User: Which surface of ribonuclease HI does this nanobody cover?

Target sequence: MPVVECDIQTARAALADAGASFSDGNSEHELWHADLGDAHAVAYADKLVVQGGSPTDITAVVQPDRGGRVHAYFDGASRGNPGPAAVGWVLVSGDGGIVAEGGDTIGRATNNQAEYDALIAALEAAADFGFDDIELRGDSQLVEKQLTGAWDTNDPDLRRKRVRARELLTGFDDWSITHVPRATNERADALANEALDDA

Starting nanobody sequence: QVQLVESGGGLVQAGGSLRLSCAASGSLRNEFVVGWYRQAPGKQREVVATSLSRRVINYADSVKGRFTISRDNDKNTVDLQMNNLKPEDTADYYCRAGKDTDPDDPGDYWGQGTQVTVSS

Co-folded model of the target and the binder:
Amino acid sequence: MPVVECDIQTARAALADAGASFSDGNSEHELWHADLGDAHAVAYADKLVVQGGSPTDITAVVQPDRGGRVHAYFDGASRGNPGPAAVGWVLVSGDGGIVAEGGDTIGRATNNQAEYDALIAALEAAADFGFDDIELRGDSQLVEKQLTGAWDTNDPDLRRKRVRARELLTGFDDWSITHVPRATNERADALANEALDDA
Amino acid sequence: QVQLVESGGGLVQAGGSLRLSCAASGSLRNEFVVGWYRQAPGKQREVVATSLSRRVINYADSVKGRFTISRDNDKNTVDLQMNNLKPEDTADYYCRAGKDTDPDDPGDYWGQGTQVTVSS
């Protein structure tokens, strides 16, 4: 469930131009709701919470082509190997601001599957913003080494996920991946664990 | 469909340099892992260099520091700059474009090869 940081008046205008339908907020903290395609947005003072089967139907409309570089932090959490699992991700622009963040459960997965699914979730979220370059940041050595080709990927399921991740990367002019310490990845980790706790 | 054509091979003395170029008939943008492979007589084909992006590049240990791969997505070319060449670099050099780093995938495109001979 993506949370997009944005100027709410600009976002509303963009959604209206795209043909969204609007309704009143359900509480005093909700400014308005919008529906477009298979997506539903709840507007707050400085962000949209986007829901539905295809959140991209709204996120692609409200975030104009940004250009430049994005830093995408991702983390997979699994309670068991395999066990109940979730992903968390944070997109940070080149000037240091959070562009968007999210977390979601993914059913049962191994630790490595959850890390790859987090990578994929971060890439899917980033694809709508029109950045030129992406810097991937995670705390999985296996994902880093397999994605860069430094290690072979012999597990068929992880190989399918690696292929999917590389397909998404074709949308950028350039990319890299850097292993970061767990302490540097705390926000993505928290989002993954919050998704599991709330399920 | 992509066709790959290598050029730039030839005879060079040890210590010299050559630049190989691989021209593609279709787009080589970030859709492909591109690379150079080589095969010496009587030996198996081996990886020389691969590029997954302009910054994500792998080299065989035997060529690190001497060879540089580069890709130009506007010209649809993949070049291999080979410096400080040694007789053991003598081989047929092949350009590859694939969706994966594994060279056995069915969707791989290969060039016809270009011969490099390094004399002592």

Advisor: It covers a patch where strands meet helices. The binder's CDR2 loop lies against the target's strand residues Asp174, Trp175 and Ser176, reaching Glu135 on another strand and Thr148 in a helix. CDR3 meets the target's helical Arg162 and Arg166. Numbering is sequential along each chain and follows no antibody scheme. All structures and outcomes here are computed predictions, not laboratory measurements.

User: Taking this nanobody as the parent sequence, categorise threonine 101 to serine: affinity-enhancing, affinity-reducing or affinity-neutral.

Advisor: Affinity-reducing, by prediction. The binder's Thr101, in CDR3, only grazes the target's Arg162 and Arg166, and the serine design has no reliable placement. Serine keeps the hydroxyl but lacks the methyl group, which may help seat the loop, though such faint contacts explain little.

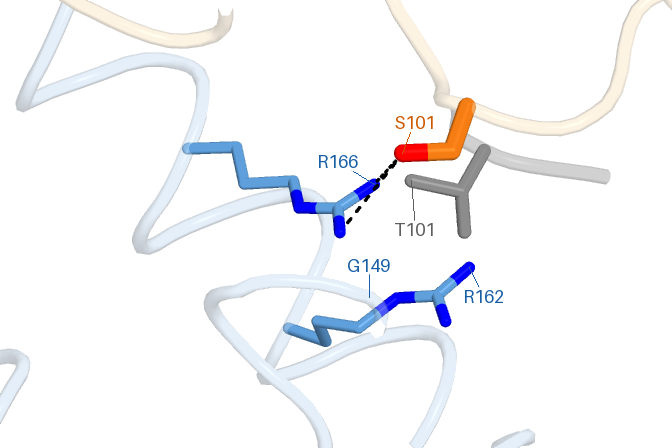
Threonine 101 to serine, with the old side chain gray, the new one orange, and the target's Gly149, Arg162 and Arg166 blue. The close-ups each come from a single predicted structure, whose polar contacts are dashed; the text counts only contacts that most of the models share.

User: Would you expect arginine 54 to glutamate to help the binder engage the target?

Advisor: No, it is predicted to hinder engagement severely. In CDR2, Arg54 rests against the target's Asp174 and hydrogen-bonds to it through its own backbone. With glutamate, the binder's position becomes uncertain, plausibly because a negative charge is repelled by the target's Asp173 and Asp174.

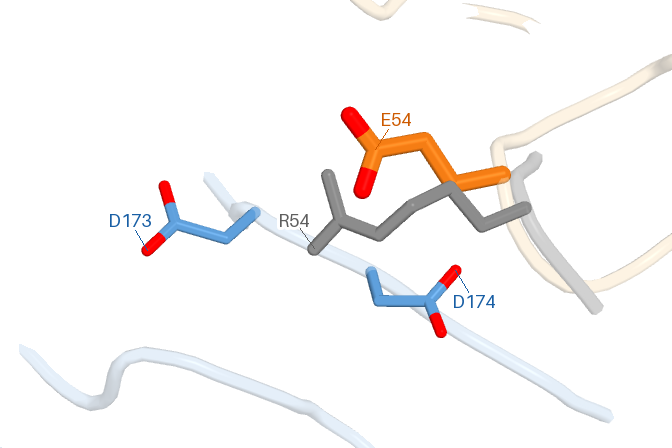
Arginine 54 to glutamate, overlaid on the parent's pose near the target's Asp173 and Asp174.

User: What consequence does leucine 52 to isoleucine have for binding?

Advisor: Predicted binding becomes weaker. Leu52 in CDR2 nestles against the target's Thr148 and Trp175, whereas the isoleucine design finds no dependable pose. Both residues are hydrophobic and equal in size, so isoleucine's branch next to the backbone is the likely difficulty.

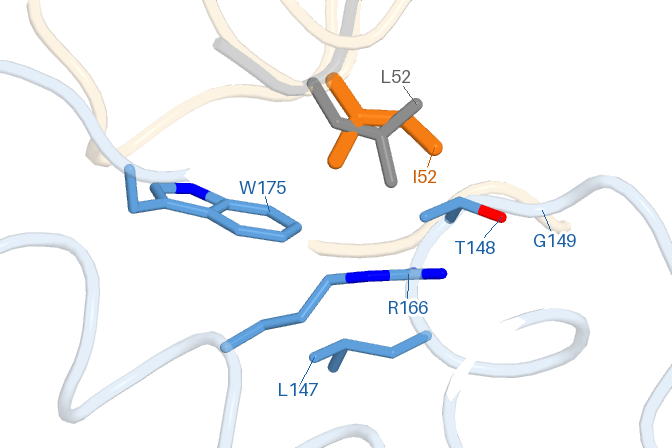
Leucine 52 to isoleucine, with the target's Leu147, Thr148 and Trp175.

User: Identify the impact of asparagine 58 to serine on binding strength.

Advisor: Predicted binding strength increases, and this design becomes the parent sequence. Asn58 in CDR2 hydrogen-bonds to the backbone of the target's Thr148. Ser58 makes no lasting contact, and the binder's Val56 also loses its packing on Thr148. These losses do not explain the gain, but they suggest that hydrogen bond is dispensable.

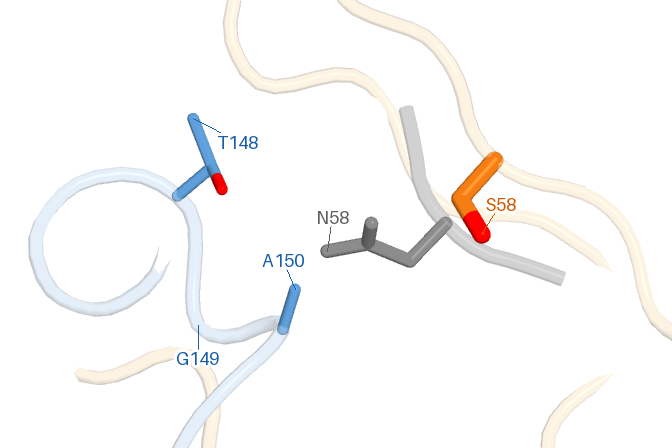
Asparagine 58 to serine, beside the target's Thr148, Gly149 and Ala150.

User: Evaluate the effect of glutamate 31 to leucine on affinity.

Advisor: Modelled affinity increases, so Leu31 joins Ser58 in the parent sequence. Either residue at this CDR1 position merely brushes the target's Thr170. Elsewhere, the binder's Phe32 gains packing on the target's Leu169, and its Arg55 on Trp175. That added packing may account for the improvement, even though the binder's Asp102 also moves near the like-charged Asp152 of the target.

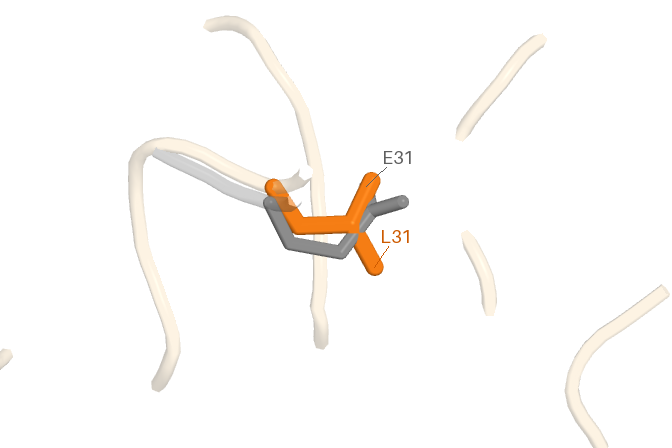
Glutamate 31 to leucine, with no target residue near enough to draw.

User: How would you categorise arginine 54 to lysine?

Advisor: Affinity-neutral in the prediction, and the parent sequence stays. Arg54 now also forms a salt bridge with the target's Asp174. Lysine gives that up but keeps the backbone hydrogen bond and the packing, while the binder's Arg55 slips off Trp175. The salt bridge at 54 therefore seems to add little.

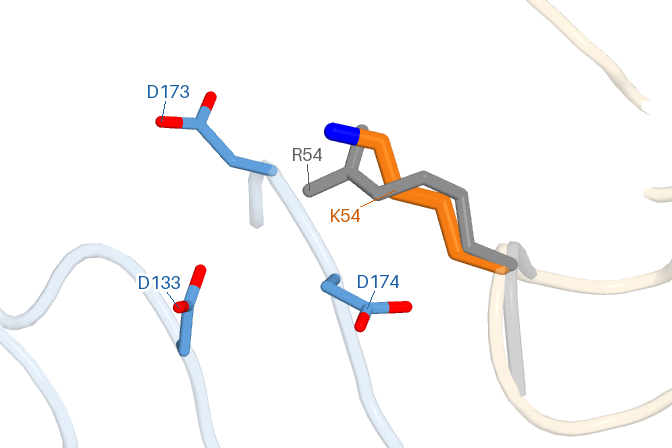
Arginine 54 to lysine, near the target's Asp133, Asp173 and Asp174.

User: Would you expect threonine 101 to tryptophan to help engagement?

Advisor: No, it is expected to hinder it greatly. In the current parent sequence, Thr101 sits against the target's Gly149, and with tryptophan the complex cannot be placed with confidence. The indole ring is probably too bulky. Since serine also fares worse, this spot seems to suit threonine's particular size and shape.

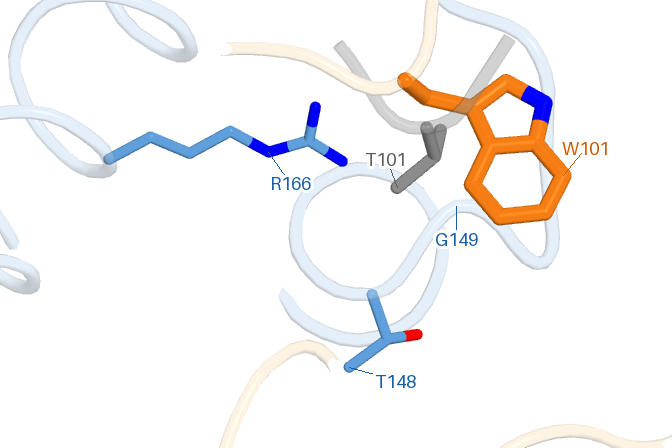
Threonine 101 to tryptophan, with the target's Thr148, Gly149 and Arg166.

User: What does serine 53 to leucine do to binding?

Advisor: Predicted binding becomes much weaker. Ser53 in CDR2 hydrogen-bonds to the target's Asp174 and to the backbone of Trp175, and also packs against that tryptophan. The leucine design has no settled pose. Leucine lacks a hydroxyl and probably crowds a close polar fit against the strand.

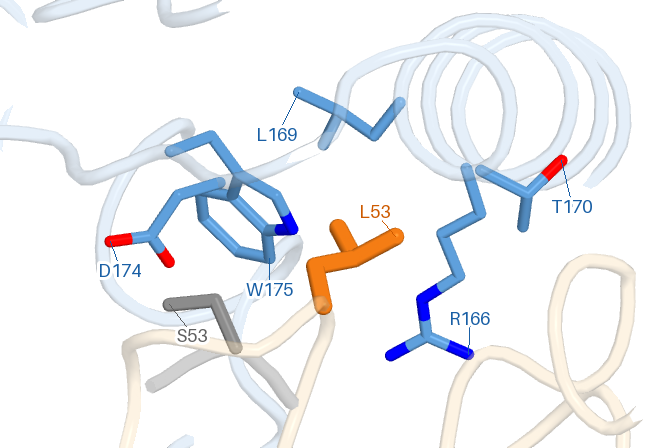
Serine 53 to leucine, overlaid on the parent's pose by the target's Leu169, Asp174 and Trp175.

User: Identify the impact of arginine 55 to glutamate.

Advisor: Computed binding strength decreases. Arg55 in CDR2 forms salt bridges with the target's Glu135 and Asp174 and lies against them, Trp175 and Ser176, despite the target's positive Arg69 nearby. Glutamate instead pairs with Arg69 and hydrogen-bonds to Ser176 and, through its backbone, Asp174, but brings its negative charge close to Asp174. The binder also loses Phe32's packing on Leu169 and Arg54's salt bridge. The new bonds apparently fail to compensate.

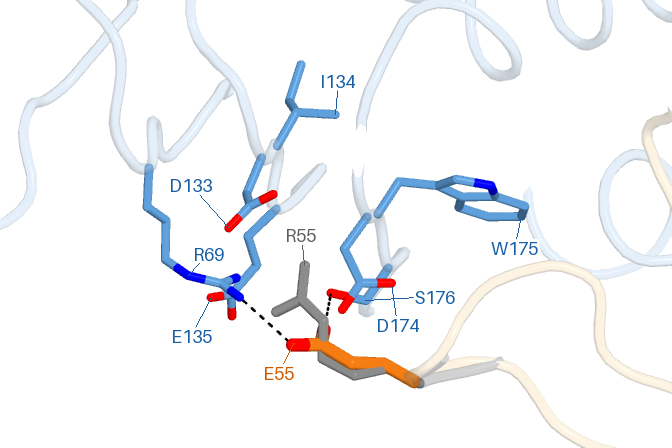
Arginine 55 to glutamate, among the target's Arg69, Glu135, Asp174 and Ser176.

User: Evaluate arginine 55 to aspartate.

Advisor: Predicted affinity decreases sharply. Arginine's salt bridges and packing disappear, leaving only an unfavourable approach to the target's Asp174. The binder's Phe32 again leaves Leu169, although its Asp102 does move away from Asp152. Aspartate seems too short to make the contacts with Arg69 and Ser176 that soften the loss for glutamate.

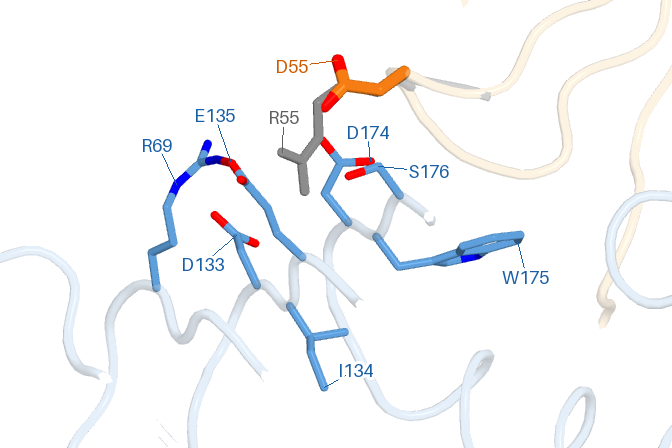
Arginine 55 to aspartate, among the target's Arg69, Glu135, Asp174 and Ser176.

User: Which category fits arginine 54 to threonine?

Advisor: It is predicted to be affinity-neutral, so the parent sequence keeps arginine. Threonine retains the backbone hydrogen bond and packing with the target's Asp174, and trades the salt bridge for another hydrogen bond. The binder's Arg55 stops packing on Asp174 and its Asp100 loses a salt bridge to Arg162, at little net cost. Position 54 appears to need no positive charge, though it tolerates glutamate's negative one poorly.

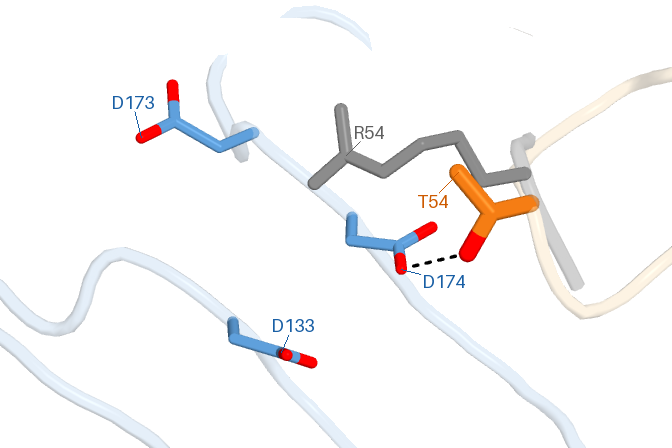
Arginine 54 to threonine, near the target's Asp133, Asp173 and Asp174.

User: With Leu31 and Ser58 in place, would you expect leucine 52 to isoleucine to help?

Advisor: No, it is predicted to hinder engagement, this time severely. Besides packing on the target's Thr148 and Trp175, Leu52 now makes a backbone hydrogen bond to Trp175. Isoleucine again leaves the pose unresolved, perhaps because its branching disturbs both the packing and the backbone's approach.

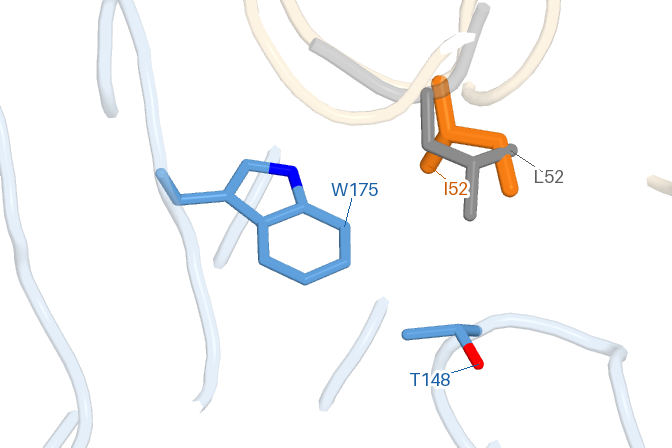
Leucine 52 to isoleucine, beside the target's Thr148 and Trp175.

User: What consequence does serine 53 to threonine have?

Advisor: Modelled binding becomes far weaker. Threonine has a hydroxyl that could in principle reproduce serine's hydrogen bonds to the target's Asp174 and Trp175, yet no trustworthy pose emerges. The hydroxyl alone seems insufficient, and there may be no room for even an extra methyl group.

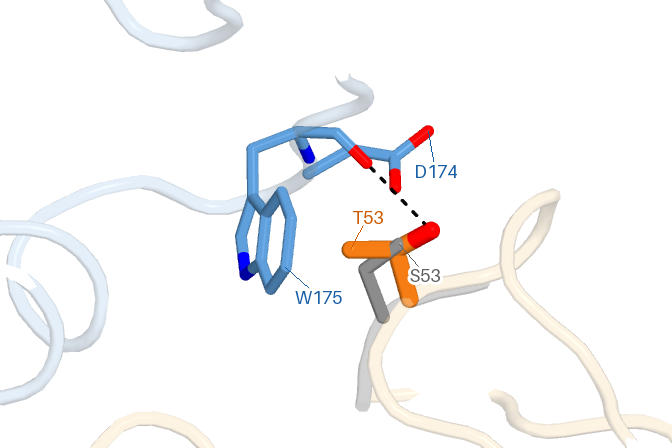
Serine 53 to threonine, beside the target's Asp174 and Trp175.

User: Identify the impact of arginine 55 to lysine.

Advisor: Predicted binding strength is essentially unaffected, and the parent sequence is unchanged. Lysine keeps the salt bridge to the target's Glu135 and packs on Asp174 and Ser176. It loses the bridge to Asp174 and some packing, but also avoids the close approach to Arg69. A long, positive side chain that reaches Glu135 appears to be enough.

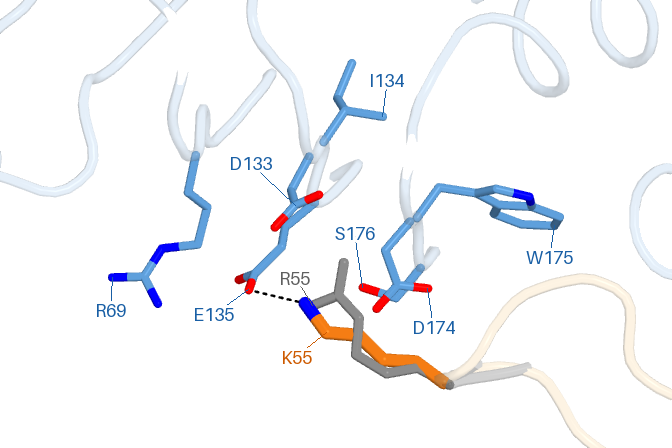
Arginine 55 to lysine, among the target's Arg69, Glu135, Asp174 and Ser176.

User: Evaluate the effect of serine 53 to tryptophan.

Advisor: Computed affinity decreases greatly. Where serine hydrogen-bonds snugly to the target's Asp174 and Trp175, tryptophan yields no convincing arrangement. Leucine, threonine and tryptophan differ in chemistry but are all larger than serine, which points to limited space.

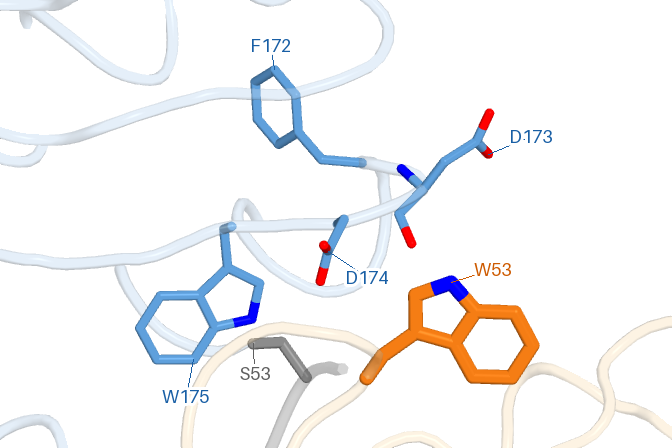
Serine 53 to tryptophan, overlaid on the parent's pose along the target's Phe172 to Trp175.

User: Categorise arginine 55 to glycine.

Advisor: Strongly affinity-reducing, as modelled. Glycine has no side chain to replace arginine's salt bridges to the target's Glu135 and Asp174 or its packing along the strand, and the binder's placement becomes doubtful. Added flexibility in CDR2 may contribute too.

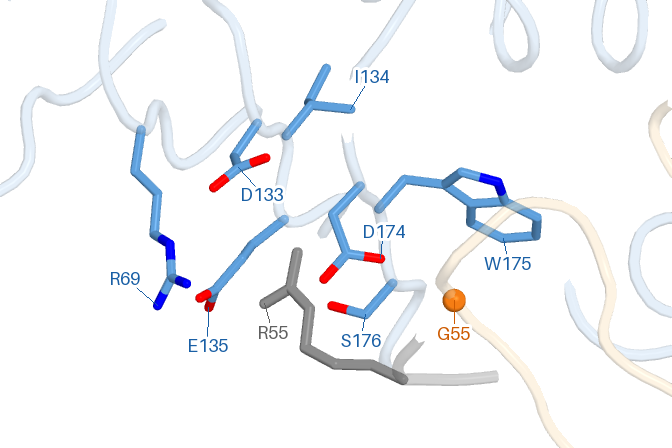
Arginine 55 to glycine, overlaid on the parent's pose near the target's Glu135, Asp174 and Ser176.

User: Would you expect aspartate 108 to serine to help engagement?

Advisor: Yes, it is predicted to help, and Ser108 enters the parent sequence. Neither residue at this CDR3 position holds a contact with the target. The binder's Asp102 no longer sits close to the target's Asp152, while its Asp100 loses the salt bridge to Arg166 and keeps the one to Arg162. A shift in the loop may relieve repulsion, but the contacts leave the cause uncertain.

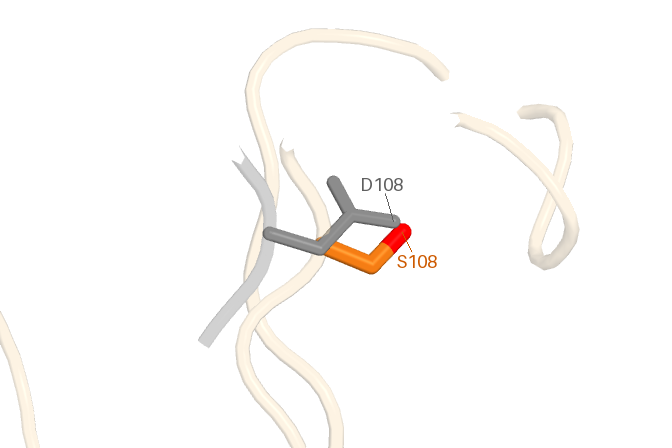
Aspartate 108 to serine, with no target residue within drawing distance.

User: What consequence does aspartate 100 to phenylalanine have for binding?

Advisor: Predicted binding becomes much weaker. Asp100 in CDR3 forms a salt bridge with the target's Arg162, and the phenylalanine design has no well-defined pose. Both the lost charge and the added bulk could be responsible, and this edit cannot separate them.

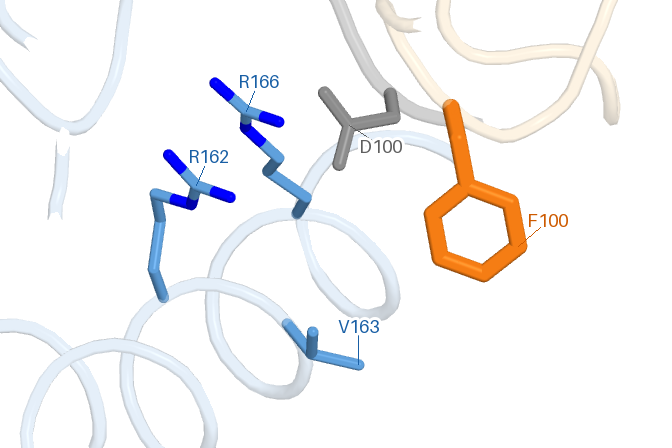
Aspartate 100 to phenylalanine, beside the target's Arg162, Val163 and Arg166.

User: Which design is best overall?

Advisor: The one combining asparagine 58 to serine, glutamate 31 to leucine and aspartate 108 to serine. It is predicted to bind far better than the starting nanobody, with a confidently modelled interface. None of the new side chains makes a firm target contact, so their benefits are probably indirect.

Final sequence: QVQLVESGGGLVQAGGSLRLSCAASGSLRNLFVVGWYRQAPGKQREVVATSLSRRVISYADSVKGRFTISRDNDKNTVDLQMNNLKPEDTADYYCRAGKDTDPDDPGSYWGQGTQVTVSS

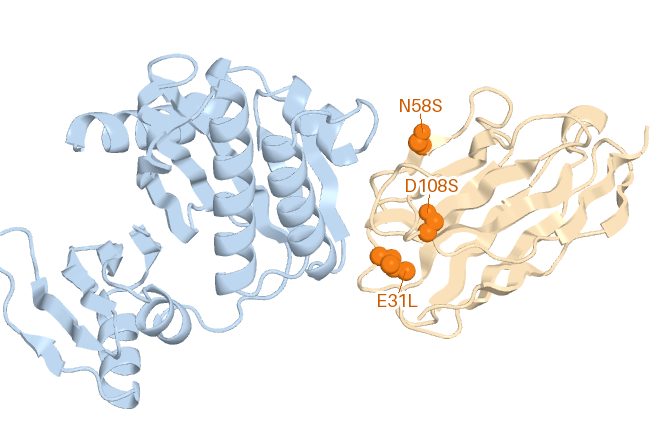
The whole final complex, with the target pale blue, the binder pale orange and the side chains changed from the start as orange spheres.

User: What does this target want from a binder?

Advisor: The predictions favor a close CDR2 fit along the target's Asp174, Trp175 and Ser176. On the binder, that means leucine at 52 against Thr148 and Trp175, a small hydrogen-bonding serine at 53, and arginine or lysine at 55 reaching Glu135. Position 54 holds Asp174 through its backbone and accepts arginine, lysine or threonine.

In CDR3, they favor aspartate at 100 opposite the target's Arg162 and threonine at 101 against Gly149. The binder's Val56 packs on Trp175 and Ser176, its Phe32 on Arg166, Leu169 and Trp175, and its Arg29 pairs with Asp173, though no edit tests those positions. At the margins, Leu31, Ser58 and Ser108 are preferred to the starting residues.

The predictions disfavor isoleucine at 52, larger residues at 53, acidic residues at 54 or 55, glycine at 55, phenylalanine at 100, and serine or tryptophan at 101.